# Nanobody swaps against an HD/PDEase domain-containing protein

Target, an HD/PDEase domain-containing protein from Flavobacteriales: MDFSEAKDYIVERLIKELPKDLYYHGAHHTFDVVKSVHSLSVAEKLSNADFFVLLTAAYFHDAGYIYRYEHNEPIAVKMARKSLPDFGYSPEQIDVIENIIMATSHSIEPKTKLEMIMCDADHDYFGRHDYQKIAVSLRKELAVYEAEYSDEIWLDMQIKYLENNHRYYTETAIREKQPQKEHRIQVLKNQLDVLVNA

Starting nanobody, numbered sequentially like the target: QVQLVESGGGLVQPRGSLRLSCAASGFTLQYLRTSWYRQAPGKEREMVSTIREVRNYINYSDSVKGRFTISRDNAKNTVYLHMNSLKPEDTAVYYCNAYSAFIDPWGQGTQVTVSS

Backbone model:
């Protein structure tokens, strides 16, 4: 497997071909997730082979946004299956990469350690100080592709997602990210209470 | 909890009509991209129609254009598919999906059978 060539290939495609109005799902999001994958992989003591398979999946996981906004994980998988053999990836490695990419879908629970690290990395910012900046970018993107939300609805959506639909899977992410995520939820709830009671 | 429930399927004669309903609970359907899909035996699931809030967007597949109408009742938190001039090739399980950055629920499906 030639990770460096696979990375260069998909990074070039992300930079050149992603729609410009993906304020959240731009190439910068992929780079941020890759950084989190690296940190989690070290803390979780991944082998070199597992690490590069996971990094490949992280670089590819949102590539489907080139073609479609909704349900794009299968498109990212098709792109990986088409290109990765040319970079010396085995069919077994590509099957693992497919499962990791598909695990980032809202409807799929991660089953393996690699899938869990990927899911935690994809939502690393929920436990970081820059949450609000990133959430503003998502709101802006959703105004193009989904809806313009009122402040009340936007706050309620974030609270519901953080409480009911997201969880961290790895011991590292639970230890390091869960406390700040819980603080974030309280901040959002307080903001909603102020807004509703004004 | 987030849930979509389809209803209104059944057996209908050719050139007949049906109205499918997709009722949402646990979230506000108005703001999500809501689509009807169908899957006939031995075929891949295909998009039939989509409705979304932004720009009041509505789209239909070529196979149903002019015969099917999608609509939304925000007070009832429900999306409808009005199917007219039904043909045997419209026979399928019809699924409702609502999509956002946060959630991607699917209904269980409702069977539509158009007799030949």
């Amino acid at each position: 497997m030639d990770f460096s060539e696979a990375k260069d290939y998909i990074v070039e495609r992300l930079i050149k071909e992603l729609p410009k109005d993906l304020y959240y799902h731009g190439a910068h999001h992929t780079f941020d997730v890759v950084k989190s994958v690296h940190s989690l992989s070290v803390a979780e003591k991944l082998s070199n082979a597992d690490f590069f398979v996971l990094l490949t999946a992280a670089y590819f996981h949102d590539a489907g946004y080139i073609y479609r906004y909704e349900h794009n994980e299968p498109i990212a998988v098709k792109m990986a299956r088409k290109s990765l053999p040319d970079f010396g990836y085995s069919p077994e490695q590509i099957d693992v990469i497919e499962n990791i990419i598909m695990a980032t879908s809202h409807s799929i629970e991660p089953k393996t350690k690699l899938e869990m690290i990927m899911c935690d990395a994809d939502h690393d910012y929920f436990g970081r100080h820059d949450y609000q900046k990133i959430a503003v970018s998502l709101r802006k993107e959703l105004a193009v592709y989904e809806a313009e939300y009122s402040d009340e609805i936007w706050l309620d959506m974030q609270i519901k997602y953080l409480e009911n639909n997201h969880r961290y899977y790895t011991e590292t992410a639970i230890r390091e990210k869960q406390p700040q995520k819980e603080h974030r939820i309280q901040v959002l709830k307080n903001q909603l209470d102020v807004l509703v009671n004004a | 909890q987030v849930q979509l429930v389809e209803s209104g399927g059944g057996l209908v004669q050719p050139r007949g009509s049906l109205r499918l309903s997709c009722a949402a609970s646990g979230f506000t359907l108005q703001y999500l991209r809501t689509s009807w899909y169908r899957q006939a035996p031995g075929k891949e699931r295909e998009m039939v129609s989509t409705i979304r809030e932004v720009r009041n967007y509505i789209n239909y597949s070529d196979s149903v254009k002019g015969r099917f109408t999608i609509s939304r009742d925000n007070a009832k938190n429900t999306v409808y598919l009005h199917m007219n001039s039904l043909k045997p090739e419209d026979t399928a399980v019809y699924y409702c999906n609502a999509y956002s950055a946060f959630i991607d629920p699917w209904g269980q499906g409702t069977q539509v059978t158009v007799s030949s």

All structures and outcomes here are computed predictions; no binding was measured.

## Step 1: Arg33 to lysine, Asn97 to valine

With lysine in place of the binder's Arg33 and valine in place of Asn97, we see much looser predicted binding. In the starting design, Arg33 (CDR1) forms a salt bridge with target Glu70 and a hydrogen bond to target Tyr145's backbone, while Asn97 (CDR3) hydrogen-bonds to target His71. Lysine has fewer donor groups and valine's side chain has none, which may explain why no reliable pose emerges. The starting design remains the template for further swaps.

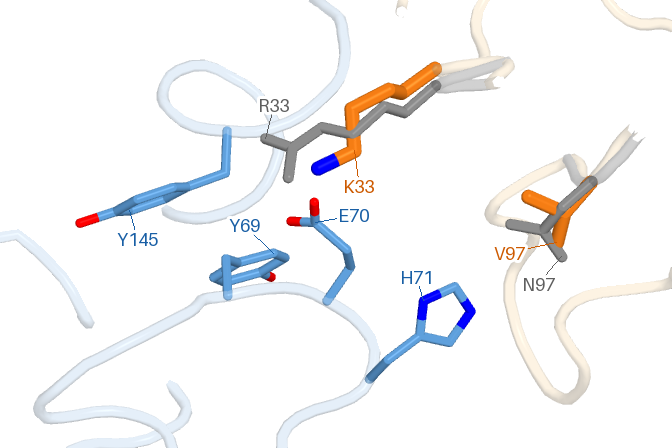
Lys33 and Val97 overlaid on the template pose near target Glu70, His71 and Tyr145, with old side chains gray, new ones orange and target residues blue. Only one of the repeated predictions is pictured each time, with dashes for its possible hydrogen bonds; the text goes by what most predictions agree on, which may be fewer bonds.

## Step 2: Arg33 to serine, Ile103 to glutamate

Serine in place of Arg33, with glutamate in place of Ile103, is likely a large improvement. Ser33 trades the salt bridge for a hydrogen bond to target Glu70 and gives up target Tyr145. Glu103 (CDR3), like the isoleucine, only grazes target His106. In CDR2, Val54 gains packing against target Val144 and Tyr145, and Arg55 bonds to the Val144 backbone. The smaller serine may let CDR2 settle closer, though neither swap is tested alone. Both enter the template.

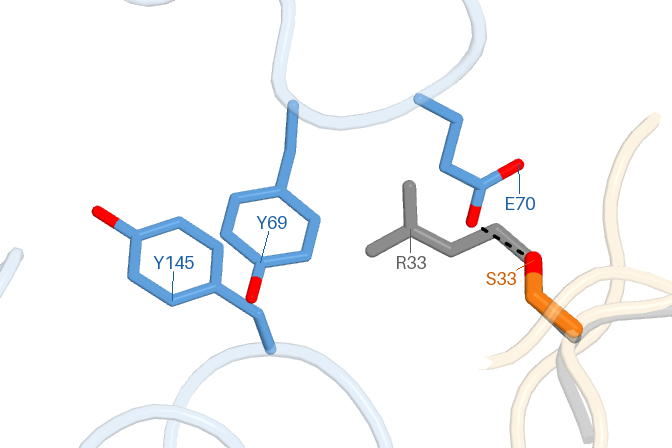
Serine in place of Arg33, with target Tyr69, Glu70 and Tyr145.

## Step 3: Ala101 to histidine

If histidine in place of Ala101 is tested, it should come out ahead of the template. This CDR3 residue keeps its backbone hydrogen bonds to target His106 and Glu146, and its packing extends from target Leu142 to Leu138. Fuller coverage of these helical leucines plausibly outweighs CDR2's lost contacts with target Ala147 and the backbones of Val144 and Glu146. His101 is carried forward.

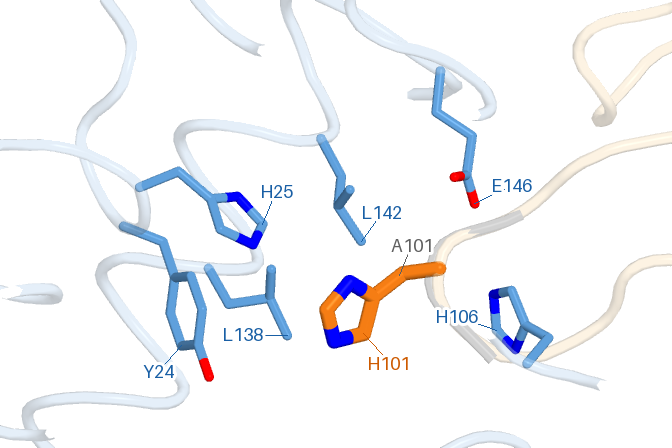
Histidine in place of Ala101, with target His106, Leu138, Leu142 and Glu146.

## Step 4: Ser33 to arginine, Arg55 to glycine

If we introduce arginine in place of Ser33 and glycine in place of Arg55, predicted binding is far looser, with no dependable pose. The swaps remove serine's hydrogen bond to target Glu70 and the side chain lying against target Val144. Either could be responsible, and neither is kept.

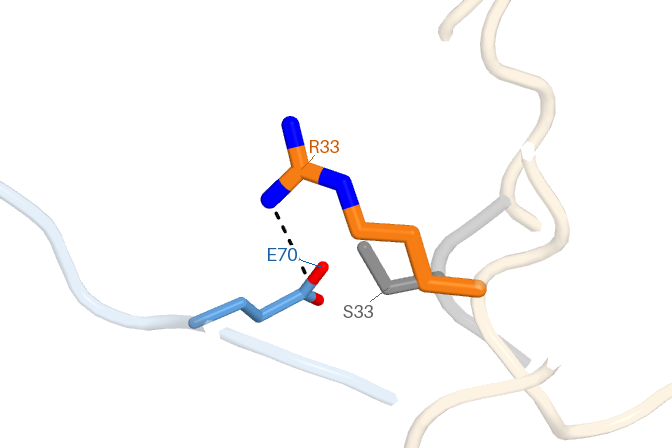
Arginine in place of Ser33, with target Glu70.

## Step 5: Leu32 to histidine, Glu53 to valine

Histidine in place of Leu32, with valine in place of Glu53, is likely an improvement. Position 32 (CDR1) has no stable target contact either way. Val53 (CDR2) just brushes target Glu146, and the binder's Arg52 loses its bond to target Tyr145's backbone. These contacts do not explain the gain, although removing a negative charge near Glu146 might help. Both swaps join the template.

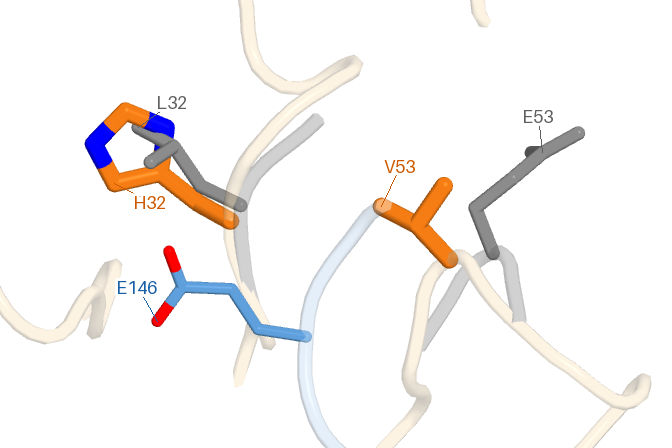
Valine in place of Glu53 and histidine in place of Leu32, with target Glu146.

## Step 6: Asn97 to serine, Ser100 to lysine

Serine in place of Asn97, with lysine in place of Ser100, should come out far behind the template. Asn97 bonds to and rests against target His71, while Ser100 (CDR3) bonds through its backbone to target His106. Serine may fall short of His71, or lysine may disturb the loop. The model finds no convincing pose, and the template stands.

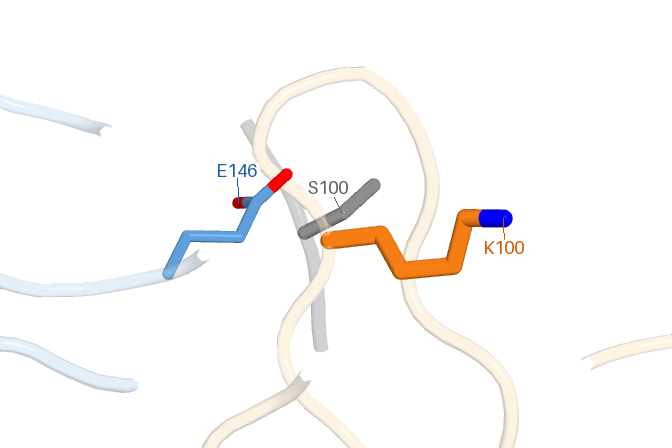
Lysine in place of Ser100, with target Glu146.

## Step 7: Arg55 to lysine, Ser100 to glutamine

With lysine in place of Arg55 and glutamine in place of Ser100, predicted binding is much weaker and the pose uncertain. Lysine preserves the charge but not arginine's flat end group, which may suit target Val144. Glutamine adds bulk where the binder's backbone meets target His106. Both swaps are dropped.

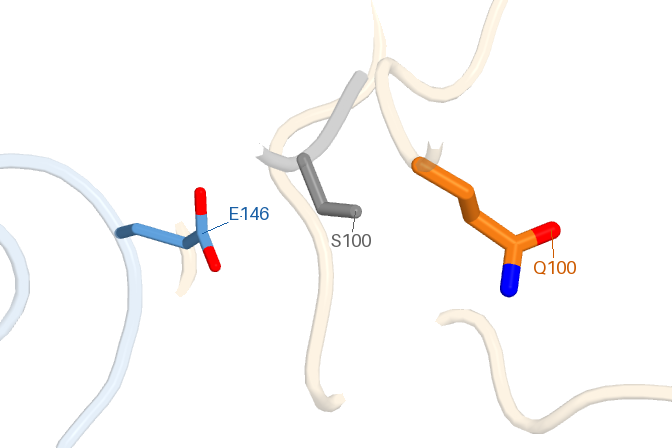
Glutamine in place of Ser100, overlaid on the template pose beside target Glu146.

## Step 8: Ser33 to arginine, His101 to serine

Arginine in place of Ser33, with serine in place of His101, is likely a major setback. No reliable pose remains. The pair puts bulk back beside target Glu70 and removes the ring covering target Leu138 and Leu142. Steps 2 and 3 suggest that both could cost something, and the template is unchanged.

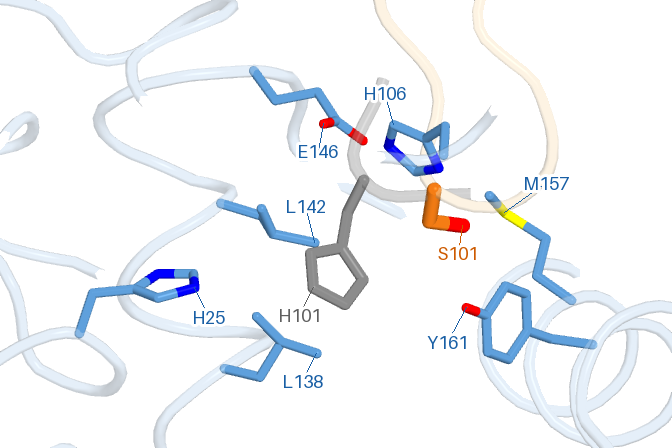
Serine in place of His101, overlaid on the template pose near target His106, Leu138, Leu142 and Glu146.

## Step 9: Tyr31 to asparagine, Ser100 to phenylalanine

If asparagine in place of Tyr31 and phenylalanine in place of Ser100 are tested, the design should trail the template badly. Tyr31 (CDR1) lies against target Ala147, Tyr149 and Ile153, a largely nonpolar patch that a small amide probably covers poorly. Phenylalanine may also disrupt the backbone bond to target His106. The pose is unresolved, and neither swap is retained.

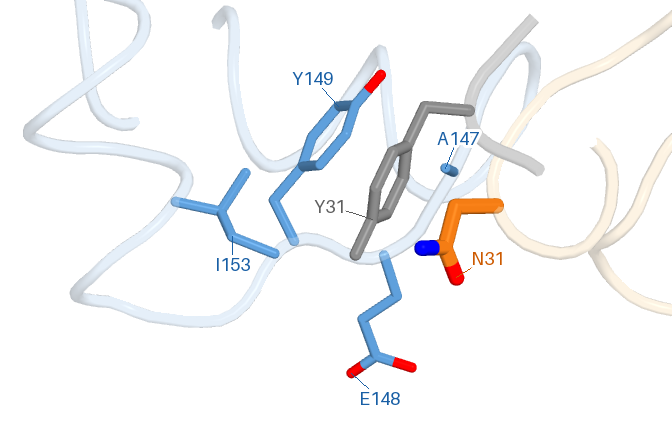
Asparagine in place of Tyr31, with target Ala147, Tyr149 and Ile153.

## Step 10: Arg55 to leucine

If we introduce leucine in place of Arg55, we see looser predicted binding. Arginine rests on target Val144, whereas leucine, though hydrophobic, makes no lasting contact. Val53 gains packing on target Ala147 and Val54 a backbone bond with target Glu146, but these apparently do not compensate. Arginine's reach and shape seem to matter, and it stays.

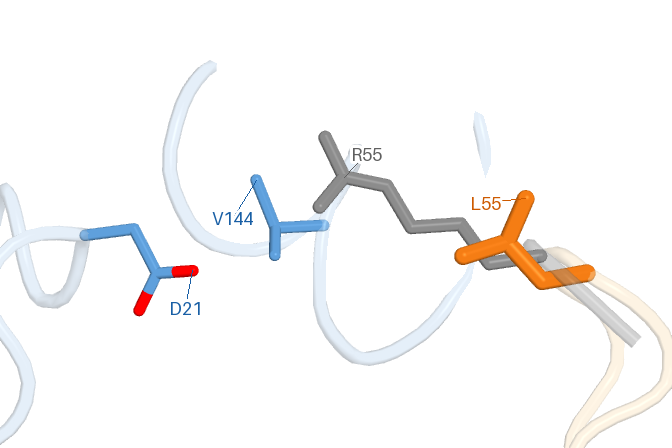
Leucine in place of Arg55, with target Asp21 and Val144.

## Step 11: Val53 to tryptophan, Arg55 to threonine

Tryptophan in place of Val53, with threonine in place of Arg55, is likely a setback. Despite its size, Trp53 still only skims target Glu146, and the short Thr55 scarcely reaches target Val144. The binder's Tyr99 gains contact with target Tyr69, but the loss at Val144 may matter more, consistent with step 10. The template holds.

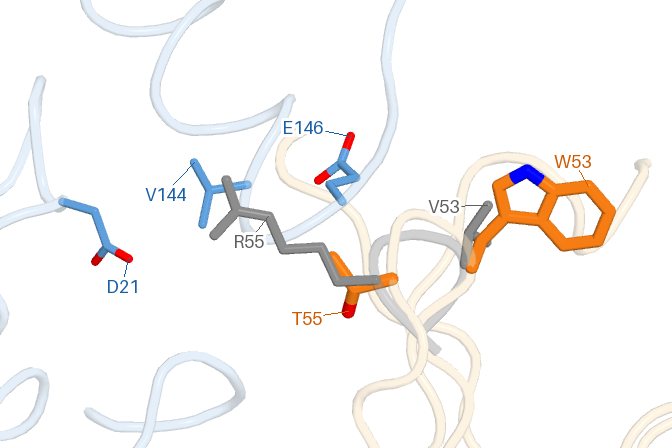
Threonine in place of Arg55 and tryptophan in place of Val53, with target Asp21, Val144 and Glu146.

## Step 12: Arg55 to tyrosine, Asp104 to phenylalanine

Tyrosine in place of Arg55, with phenylalanine in place of Asp104, should land well behind the template. Asp104 (CDR3) hydrogen-bonds to target His71 and sits against both it and target His106. Phenylalanine cannot supply that bond, and arginine's contact with target Val144 is also given up. The model cannot place this variant reliably, and it is set aside.

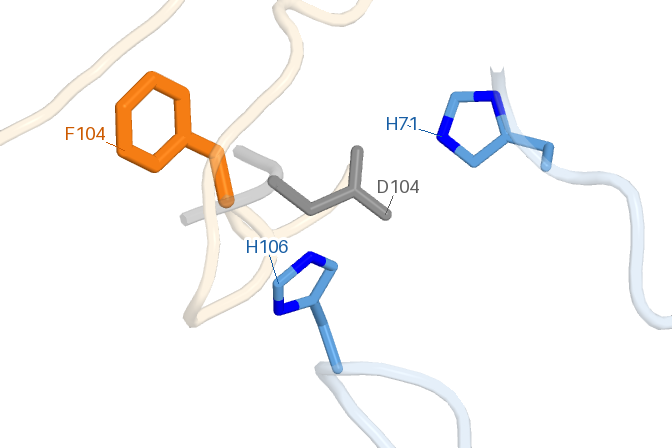
Phenylalanine in place of Asp104, overlaid on the template pose near target His71 and His106.

## Step 13: Arg52 to lysine, Val53 to isoleucine

With lysine in place of Arg52 and isoleucine in place of Val53, predicted binding holds about steady. Lys52 (CDR2) preserves the salt bridge to target Glu70 but leaves target Tyr145, while Ile53 takes over target Ala147 from Val54. Arg55 exchanges packing on target Val144 for a bond to its backbone, and framework Tyr37 loses packing on target His71. Gains and losses appear to cancel, so the template stays.

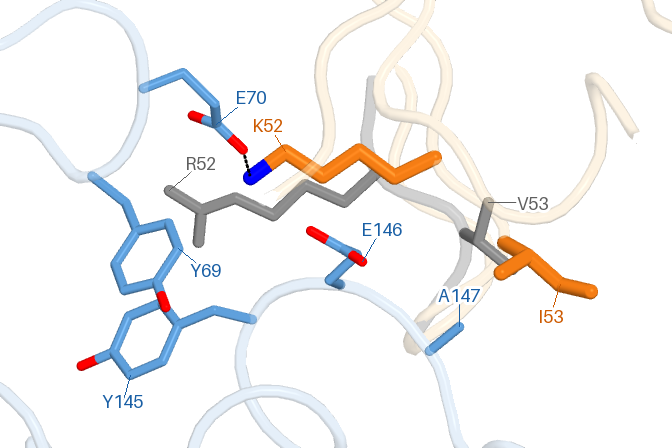
Lysine in place of Arg52 and isoleucine in place of Val53, with target Glu70, Tyr145, Glu146 and Ala147.

## Step 14: Arg52 to phenylalanine, Ser100 to glycine

Phenylalanine in place of Arg52, with glycine in place of Ser100, is likely a large setback, leaving no trustworthy pose. Unlike lysine, phenylalanine cannot form the salt bridge to target Glu70. Glycine could keep the backbone bond to target His106 but may make the loop too flexible. Neither swap is adopted.

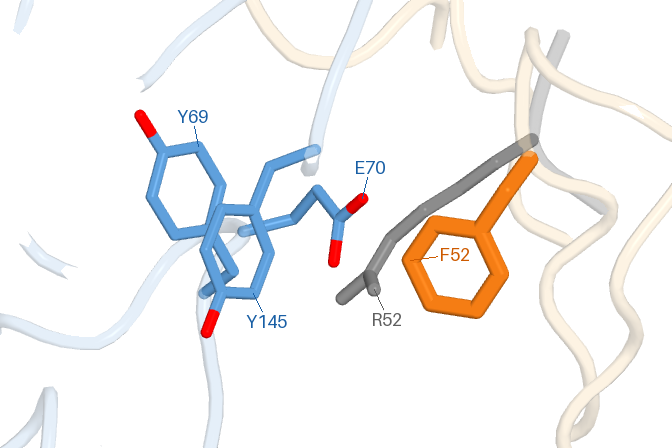
Phenylalanine in place of Arg52, overlaid on the template pose near target Tyr69, Glu70 and Tyr145.

## Step 15: Asn97 to alanine, Ser100 to alanine

If alanine is tested in place of both Asn97 and Ser100, it should come out behind the template. Ala97 hardly reaches target His71, and Ala100 loses the bond to target His106, resting against target Glu146 instead. Asp104 also releases His71, and Tyr31 leaves target Ala147. A new salt bridge from framework Glu44 to target Lys78, and Tyr99's packing on target Tyr69, apparently cannot offset this. Both swaps are discarded.

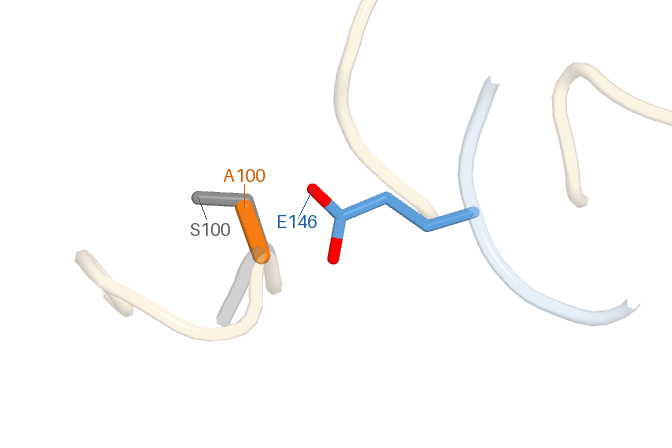
Alanine in place of Ser100, with target Glu146.

## Final design

The best design is the template from step 5, carrying His32, Ser33, Val53, His101 and Glu103. It is predicted to bind far better than the start, with a confidently modelled interface.

Final sequence: QVQLVESGGGLVQPRGSLRLSCAASGFTLQYHSTSWYRQAPGKEREMVSTIRVVRNYINYSDSVKGRFTISRDNAKNTVYLHMNSLKPEDTAVYYCNAYSHFEDPWGQGTQVTVSS

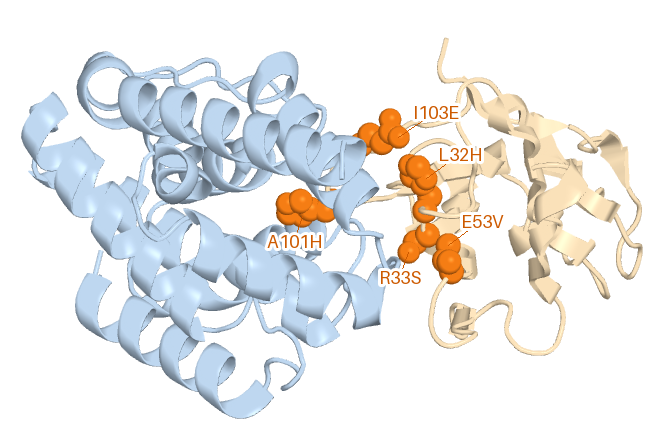
The final complex, with the target pale blue, the binder pale orange and side chains that differ from the start as orange spheres.

## What the predictions favor

At target Glu70, the predictions favor a small hydrogen-bonding residue at binder position 33 and a positive charge at 52. Target His71 is held by hydrogen bonds from the binder's Tyr37, Asn97 and Asp104, with packing from Tyr99 and Trp106. The backbones of Ser100 and His101 engage target His106.

The nonpolar surfaces take rings: binder Tyr31 on target Ala147, Tyr149 and Ile153, His101 on target Leu138 and Leu142, and Phe102, never varied, on target Trp154, Met157 and Tyr161. Binder Val54 covers the target from Val144 to Ala147, and Arg55 supplies a long side chain against Val144.

The predictions argue against replacing the binder's Arg55 or Ser100, restoring arginine at 33, removing the charge at 52, shrinking the rings at 31 and 101, or losing the polar partners of target His71. Only the gain from His101 and the loss from Leu55 rest on single swaps; the other preferences are inferred from pairs.